Side chain changes in a minibinder designed against Cas2

A tryptophan, set in a helix among charged side chains, is the landmark of the surface considered here. It belongs to the target, the CRISPR-associated endoribonuclease Cas2 from Verrucomicrobiae. The binder is a helical miniprotein of 87 residues. All structures and outcomes below come from computed models judged at the interface, and none from measurement.

The target sequence is: MLRLIAYDIAAPRRLARFAAVCQDFGVRVQKSLFECWLEQDAFDRLWDRLLAEMDGEEDSLIAYTLDQSAATKRRQAGTKAHLTDPVHLYVV

The starting binder is: SKEEALLAIQTFELYKEKKKEYKEVDRNAKSPEDYARARKLGKQIAKLIQLLRELRGGKNLSNLDEYKEEVEELKEEYEEYLKEENQ

In silico complex, binder last:
């Protein structure tokens, strides 16, 4: 399934750490939005690591799960937005 | 079970202690050694969160504040186990 990870992190050091963690699991598609094609066990590991790093009083963390049908309905526009594909993740 | 309730309580208390320590270390971090300490604490906290999720049958811990209420219920249940053993 496709996991959309979105965050708003108050501290620059934690922000960099969040991005580094998410890059191990997926691809940045906006400044603070990642697309991660993960089964449940890998998604749980990503989520646990992000919860450990965040400050619940200053930071915001949201995840959305899209099945294959929902994922095919995504739209993109502009020069920097690139939607991901499970095949691309496995080729890298 | 009584053993599972106790483990969940102990794991959550340790998580709170480590999270408090992490906030202090991270807030005051200035040197590479400070950054390494904060990273080590973060890894320990992630393992504690994983244990808490596993103790709940693998259910997602999307909000740890909700888990605080569950732990208070477990403490009450554990105290009832102790009363039953003394009978």
């Amino acid at each position: 399934m496709l996991r959309l990870i979105a965050y708003d992190i108050a501290a620059p050091r934690r922000l960099a750490r969040f991005a580094a963690v998410c890059q191990d699991f997926g691809v940045r598609v906006q400044k603070s939005l990642f697309e991660c094609w993960l089964e449940q066990d890998a998604f749980d590991r990503l989520w646990d690591r992000l919860l450990a790093e965040m400050d619940g009083e200053e930071d915001s963390l949201i995840a959305y799960t899209l099945d294959q049908s929902a994922a095919t309905k995504r739209r993109q526009a502009g020069t920097k937005a690139h939607l991901t594909d499970p095949v691309h993740l496995y080729v890298v | 079970s009584k053993e599972e309730a106790l483990l969940a309580i102990q794991t959550f208390e340790l998580y709170k202690e480590k999270k408090k320590e992490y906030k202090e270390v991270d807030r005051n971090a200035k040197s590479p050694e400070d950054y390494a300490r904060a990273r080590k604490l973060g890894k320990q906290i992630a393992k504690l969160i994983q244990l808490l999720r596993e103790l709940r049958g693998g259910k997602n811990l999307s909000n740890l504040d909700e888990y605080k209420e569950e732990v208070e219920e477990l403490k009450e249940e554990y105290e009832e186990y102790l009363k039953e053993e003394n009978q």

Each candidate is made from the best design so far, called the incumbent, and is compared with it. Changes are always to the binder. The first incumbent is the starting design, which cannot be placed on the target with confidence.

Swapping in Arg39 to Leu, Ala46 to Ile and Ser62 to Ala is predicted to leave a weaker binder. The first two changes add hydrophobic side chains to helix 2, and the third removes a hydroxyl from a loop. Neither design docks convincingly, so no contacts explain the result, and the starting design stays.

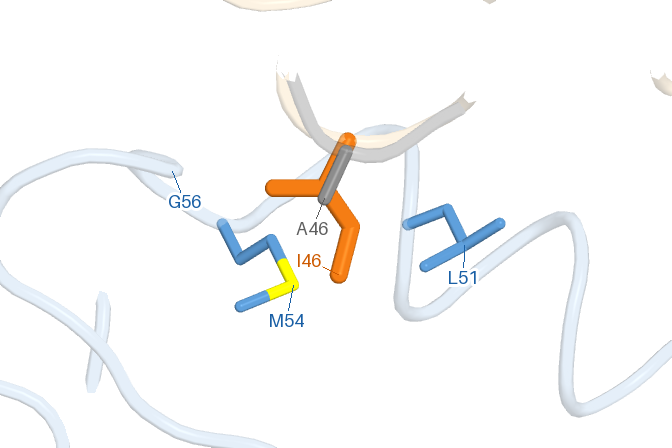
Ala46 to Ile, with the old binder laid onto the new pose, showing the old side chain in gray, the new one in orange, and target Leu51, Met54 and Gly56 in blue. Each close-up shows one of several predicted models, with close polar atoms joined by dashes; a bond that most other predictions lack is treated as absent in the text.

The Lys43 to Asp candidate's predicted grip on the target is tighter than before. The binder now takes up a defined position, with Asp43 on helix 2 forming a salt bridge to target Arg49. Reversing the charge probably turns repulsion from that arginine into attraction, enough to outweigh the nearby negative charge of target Glu53. This candidate becomes the incumbent.

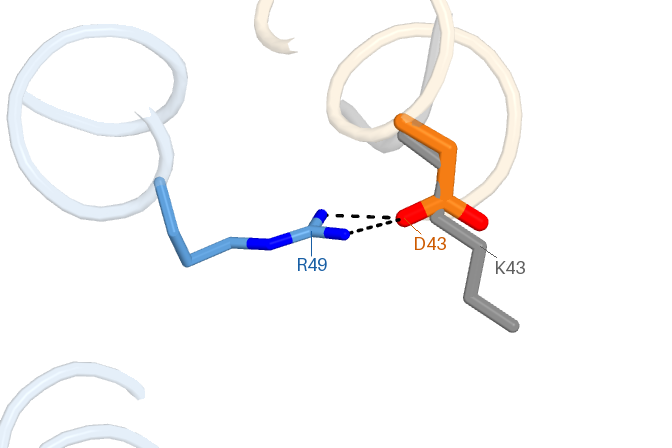
Lys43 to Asp, beside target Arg49.

Here is what Ala46 to Ser does to this binder: it lowers predicted affinity. In the incumbent, Ala46 on helix 2 rests against target Arg49, whereas with serine the docking becomes uncertain. A hydroxyl is costly to withdraw from water unless it finds a partner, which may be why a plain methyl group fares better.

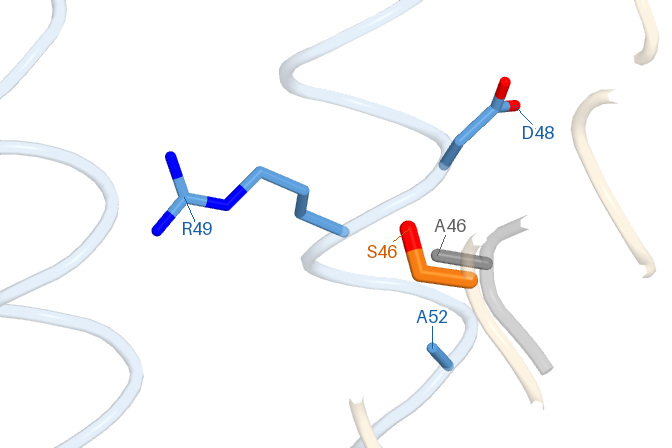
Ala46 to Ser, with target Asp48, Arg49 and Ala52.

In terms of modelled binding, combining Arg39 to Gln, Gly42 to Glu and Arg53 to His is a large step backward. All three lie on helix 2. In the incumbent, Arg39 sits near the like charge of target Arg17, Gly42 grazes target Arg49, Ala52 and Glu53, and Arg53 forms salt bridges with target Asp44 and Asp48. The candidate has no reliable placement. Losing those bridges or crowding an acid against target Glu53 could each be responsible, but the effects cannot be separated.

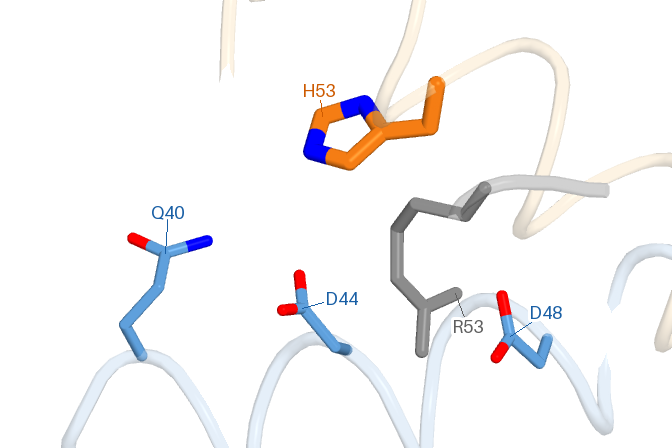
Arg53 to His, with the candidate laid onto the earlier pose, near target Gln40, Asp44 and Asp48.

Changing Gln50 to Leu is expected to leave a much weaker binder. Gln50, on helix 2, only brushes target Asp48, yet with leucine the binder no longer settles into a clear position. So light a contact does not explain so large a loss, although a hydrophobic group may be a poor neighbour for a carboxylate.

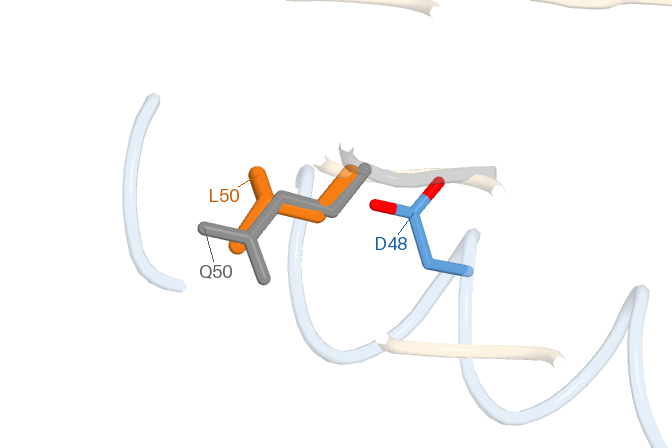
Gln50 to Leu, beside target Asp48.

The Lys19 to Leu candidate's computed grip is far looser than the incumbent's. Lys19 reaches from helix 1 to hydrogen bond with the backbone of target Leu51, Ala52 and Met54, where a target helix ends. Carbonyl oxygens left exposed at a helix end are natural partners for an ammonium group. Leucine's side chain can donate no such bonds, which plausibly explains why the docking becomes doubtful.

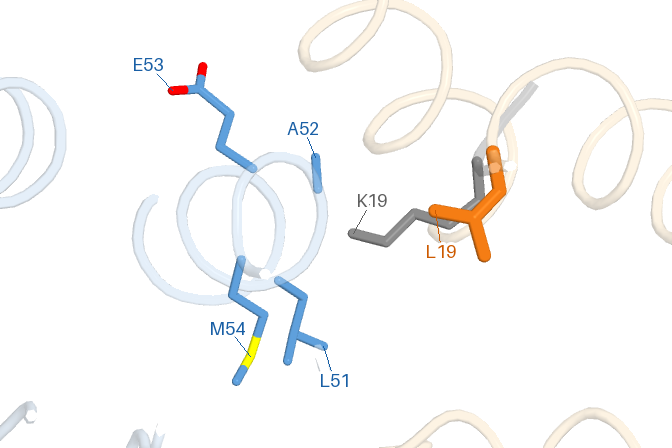
Lys19 to Leu, with the candidate laid onto the earlier pose, near target Leu51, Ala52, Glu53 and Met54.

The change of Asp43 to Tyr sharply lowers predicted affinity. The salt bridge to target Arg49 is no longer possible, and the binder loses its defined position. Since both lysine and tyrosine do worse than aspartate here, the position appears to call for a compact, negatively charged side chain.

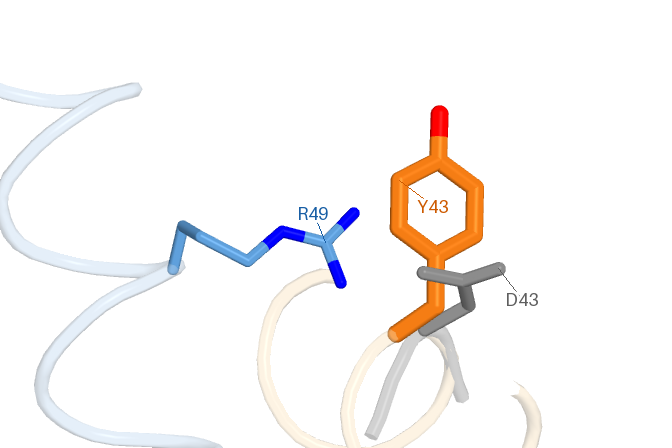
Asp43 to Tyr, with the candidate laid onto the earlier pose, beside target Arg49.

In terms of predicted binding, Ile49 to Leu is an improvement over the incumbent. Both side chains extend from helix 2 to lie against target Asp48, Leu51 and Ala52, so the contacts alone do not explain the gain. Leucine branches farther from the backbone and generally favors helices more, and either property may help. Leu49 is carried forward with Asp43.

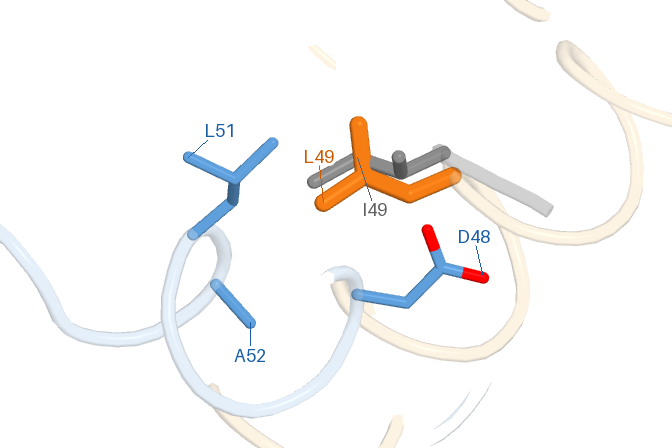
Ile49 to Leu, with target Asp48, Leu51 and Ala52.

Swapping Ala46 to Thr is predicted to weaken the binder. Threonine keeps the contact with target Arg49 and also meets target Asp48, but binder Arg39 no longer leans on target Arg17. An added contact need not be a gain. Taken with the serine result, this suggests that the position suits a small, nonpolar group.

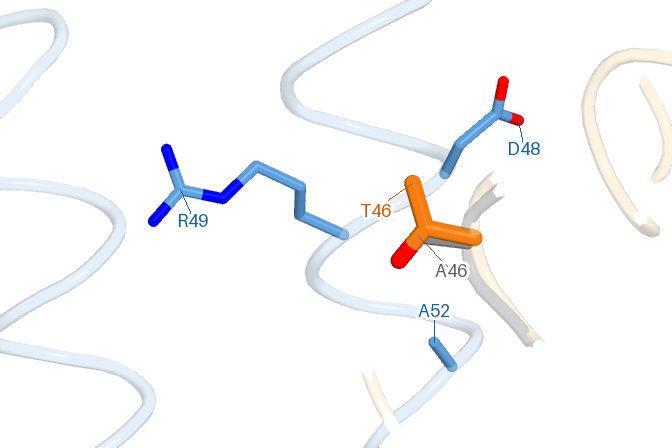
Ala46 to Thr, with target Asp48, Arg49 and Ala52.

With Arg39 to Asp, Leu64 to Ile and Asp65 to Glu together, the modelled grip is far tighter than before. Arg39 held a positive charge near target Arg17, whereas Asp39 forms salt bridges with target Arg13 and Arg17, despite lying close to target Glu53. Elsewhere, binder Tyr22 gains hydrogen bonds to target Arg13 and Glu53, and binder Asp43 gains a bridge to target Arg17. Positions 64 and 65, on helix 3, make no consistent target contact in either design. The charge reversal is a plausible cause, but the result belongs to the set, and all three changes enter the incumbent.

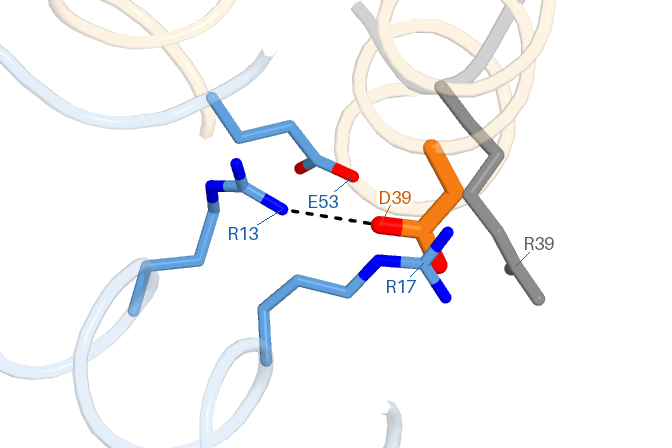
Arg39 to Asp, with target Arg13, Arg17 and Glu53.

Here is what Ile45 to Met does: it raises computed affinity. This helix 2 residue lies against target Ala52 both before and after, so no new partner accounts for the gain. Methionine is longer, unbranched and flexible, and it may mould itself better around the alanine's methyl group. Met45 is kept.

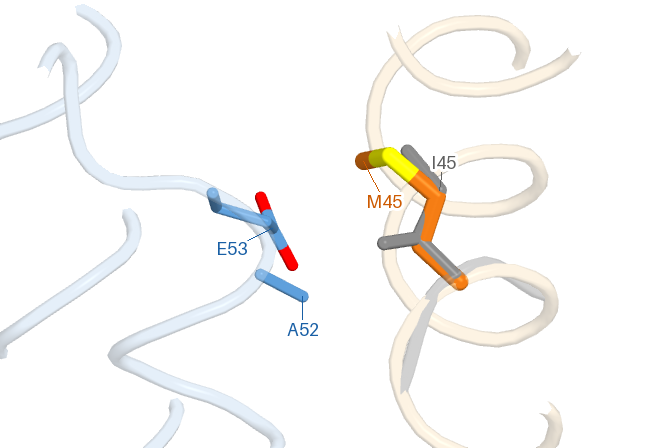
Ile45 to Met, with target Ala52 and Glu53.

For predicted binding, Met45 to Ala is a long step backward. Alanine scarcely reaches target Ala52. Binder Tyr22 also loses its hydrogen bonds to target Arg13 and Glu53, and binder Asp43 loses its bridge to target Arg49. Hydrophobic bulk here, which isoleucine and methionine both supply, seems to help seat the binder so that polar groups elsewhere can meet.

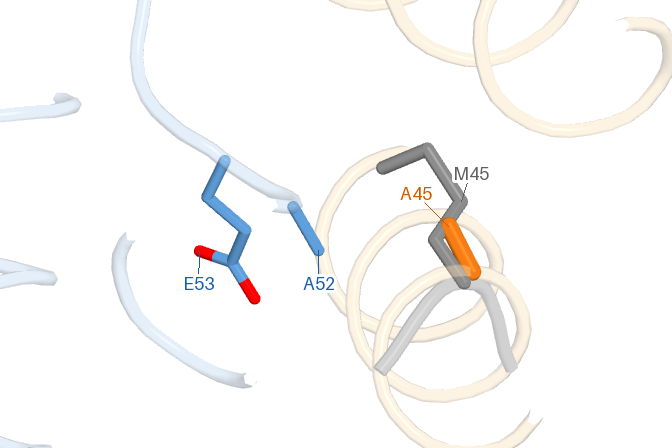
Met45 to Ala, with target Ala52 and Glu53.

Changing Gly42 to Ala is expected to give a weaker binder. The glycine lightly touches target Ala52 and Glu53, while alanine presses against that glutamate. Binder Tyr22 loses its hydrogen bond to target Glu53, and binder Leu49 parts from target Ala52. Binder Asp43 is no longer close to the like charge of target Glu53, but that relief does not compensate. Even a methyl group may be enough to disturb the fit where the helices pass so closely.

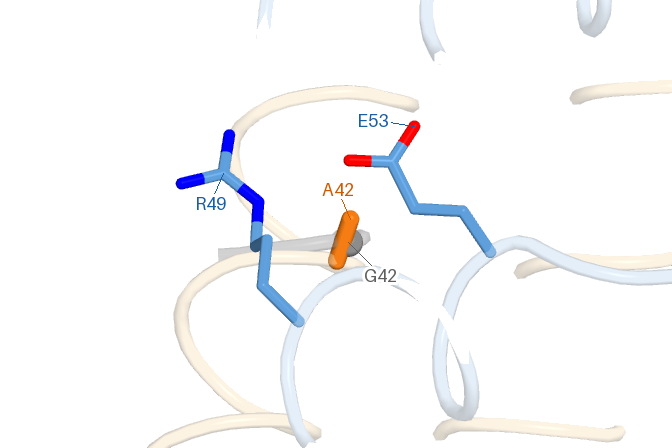
Gly42 to Ala, with target Arg49 and Glu53.

The Ala29 to Val candidate's predicted grip is about as tight as before. From a binder loop, alanine just reaches target Arg13, and valine makes fuller contact with it. The extra nonpolar surface apparently adds little beside this charged residue, and the incumbent keeps Ala29.

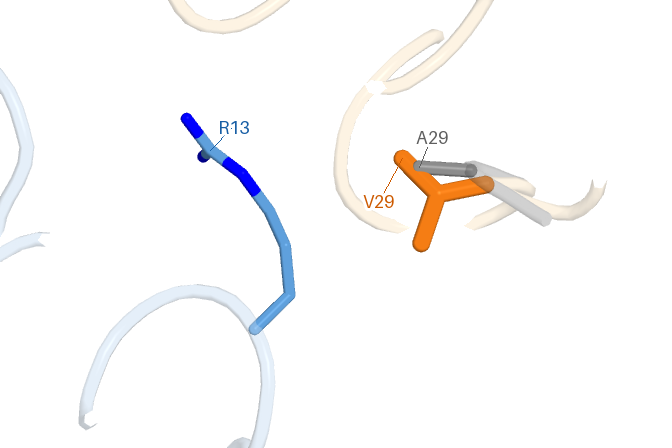
Ala29 to Val, beside target Arg13.

The change of Leu49 to Ala greatly lowers modelled affinity. In the incumbent, the leucine covers target Asp48 and Ala52. Alanine retains only the Asp48 contact, and the hydrogen bond from binder Tyr67 to that aspartate disappears. As at binder position 45, a large hydrophobic side chain seems necessary to reach the target's small Ala52.

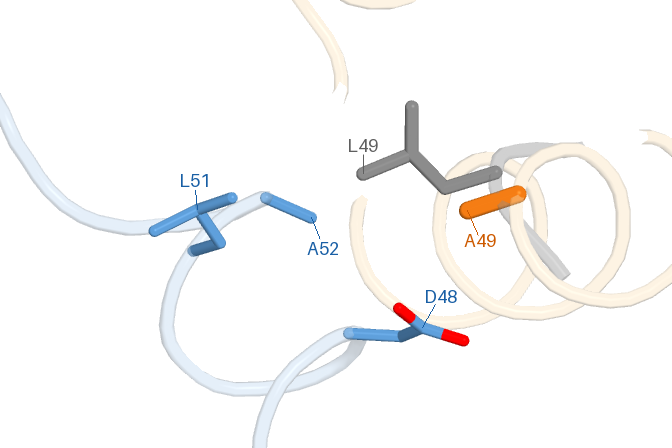
Leu49 to Ala, with target Asp48, Leu51 and Ala52.

In terms of computed binding, combining Tyr35 to Leu, Asp39 to Glu and Leu49 to Asp is a major step backward. These helix 2 changes remove a ring that lies against target Arg13, lengthen the acid that bridges target Arg13 and Arg17, and put a negative charge where leucine met target Asp48 and Ala52. No trustworthy docking remains. The aspartate at position 49 looks chemically least suitable, but the loss cannot be assigned to any one change.

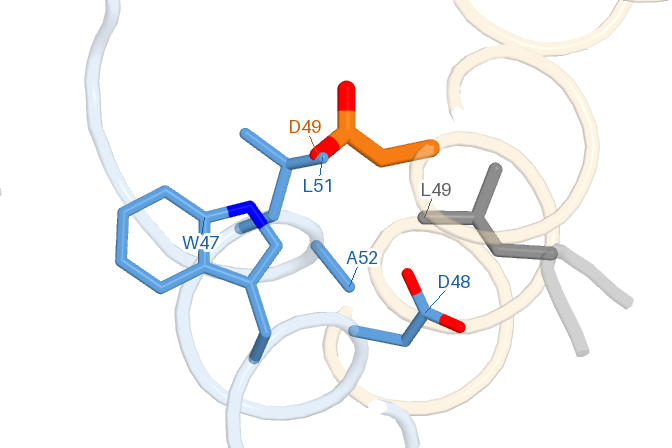
Leu49 to Asp, with the candidate laid onto the earlier pose, near target Trp47, Asp48, Leu51 and Ala52.

Swapping Asp26 to Glu is predicted to leave a weaker binder. Asp26, on helix 1, forms salt bridges with target Arg13 and Arg14, whereas glutamate holds only Arg14. Binder Tyr22 also loses its bond to target Glu53, and binder Ile64 gives up a contact that it now makes in the incumbent with target Leu51. The charge is unchanged, so the extra methylene probably carries the carboxylate away from where both arginines can share it.

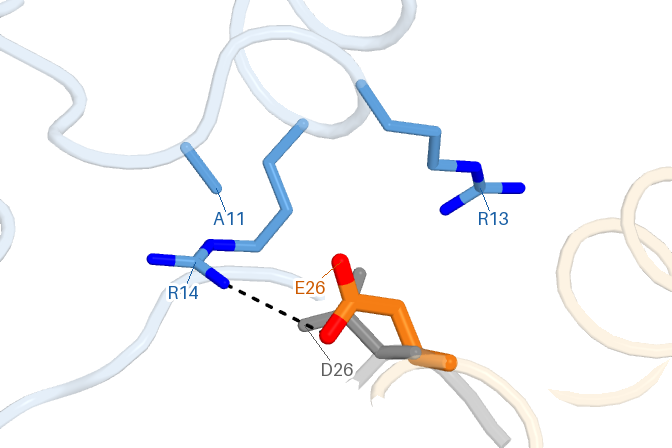
Asp26 to Glu, with target Ala11, Arg13 and Arg14.

The Ser62 to Gly candidate's modelled grip is not appreciably tighter or looser than before. This loop residue hydrogen bonds to target Trp47 through its backbone, and glycine does the same. The side chain thus appears to matter little to that bond. The incumbent retains Ser62.

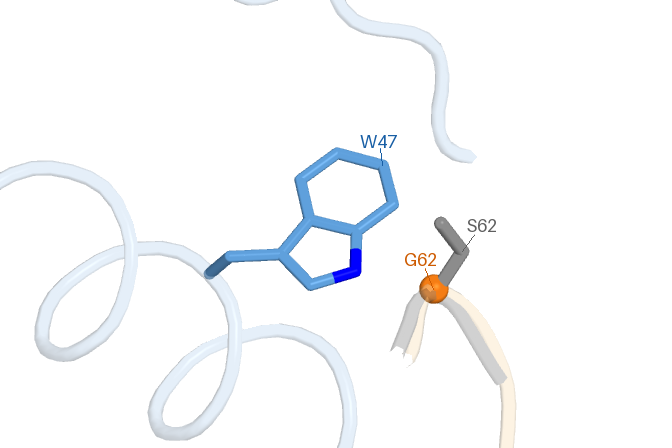
Ser62 to Gly, beside target Trp47.

Here is what Asp39 to His does: it lowers predicted affinity by a wide margin. Histidine hydrogen bonds to target Arg49, and binder Asp26 gains a backbone hydrogen bond to target Arg13, but the salt bridges from position 39 to target Arg13 and Arg17 are gone. So are the bonds from binder Tyr22 to target Arg13 and Glu53 and the bridge from binder Asp43 to target Arg17, the same contacts that arrived with Asp39. Because this change is made alone, it supports the inference that the aspartate organizes the surrounding network.

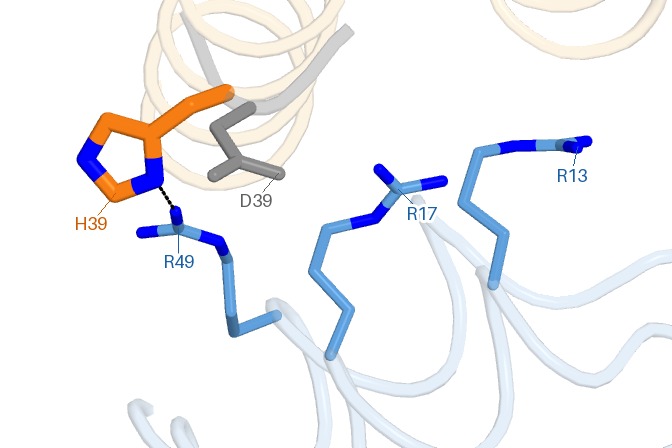
Asp39 to His, with target Arg13, Arg17 and Arg49.

The best design overall is the incumbent carrying Arg39 to Asp, Lys43 to Asp, Ile45 to Met, Ile49 to Leu, Leu64 to Ile and Asp65 to Glu. It is predicted to bind far better than the starting design, and its interface is modelled with confidence.

Its sequence is: SKEEALLAIQTFELYKEKKKEYKEVDRNAKSPEDYARADKLGDQMAKLLQLLRELRGGKNLSNIEEYKEEVEELKEEYEEYLKEENQ

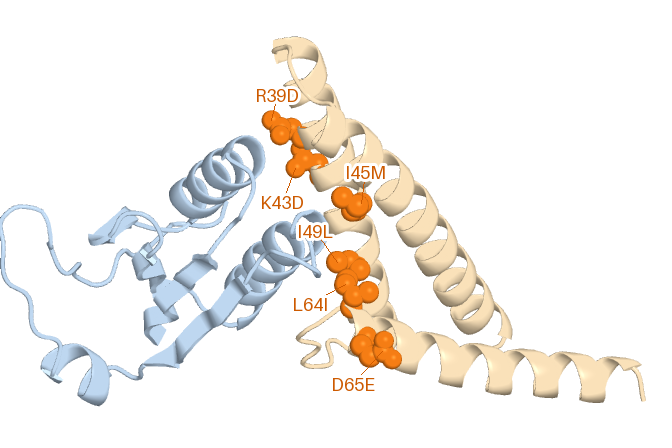
The whole final complex, with the target in pale blue, the binder in pale orange, and the side chains that differ from the start as orange spheres.

The predictions favor a binder that answers the target's charges region by region. Target Arg13, Arg14, Arg17 and Arg49 are best met by aspartates at binder positions 26, 39 and 43. Beside these, binder Tyr22 links target Arg13 and Glu53, and binder Tyr35 lies against the same arginine. Target Asp44 and Asp48 pair with binder Arg53, and binder Tyr67 adds a hydrogen bond to the latter acid. The exposed backbone at the end of the target helix favors a donor such as binder Lys19, while target Trp47 is met by the binder's backbone at position 62.

Between the charged regions, the models favor large hydrophobic side chains around target Ala52, with methionine at binder position 45 and leucine at 49, while binder Ile64 rests on target Leu51. They prefer very small residues where the helices approach, glycine at binder position 42 and alanine at 46, and they favor keeping Gln50. The features predicted to weaken binding, and so to avoid, are loss of the acid at 39 or 43, a longer acid at 26, added bulk at 42, a hydroxyl-bearing side chain at 46, truncation at 45 or 49, and leucine in place of the polar residue at 19 or 50.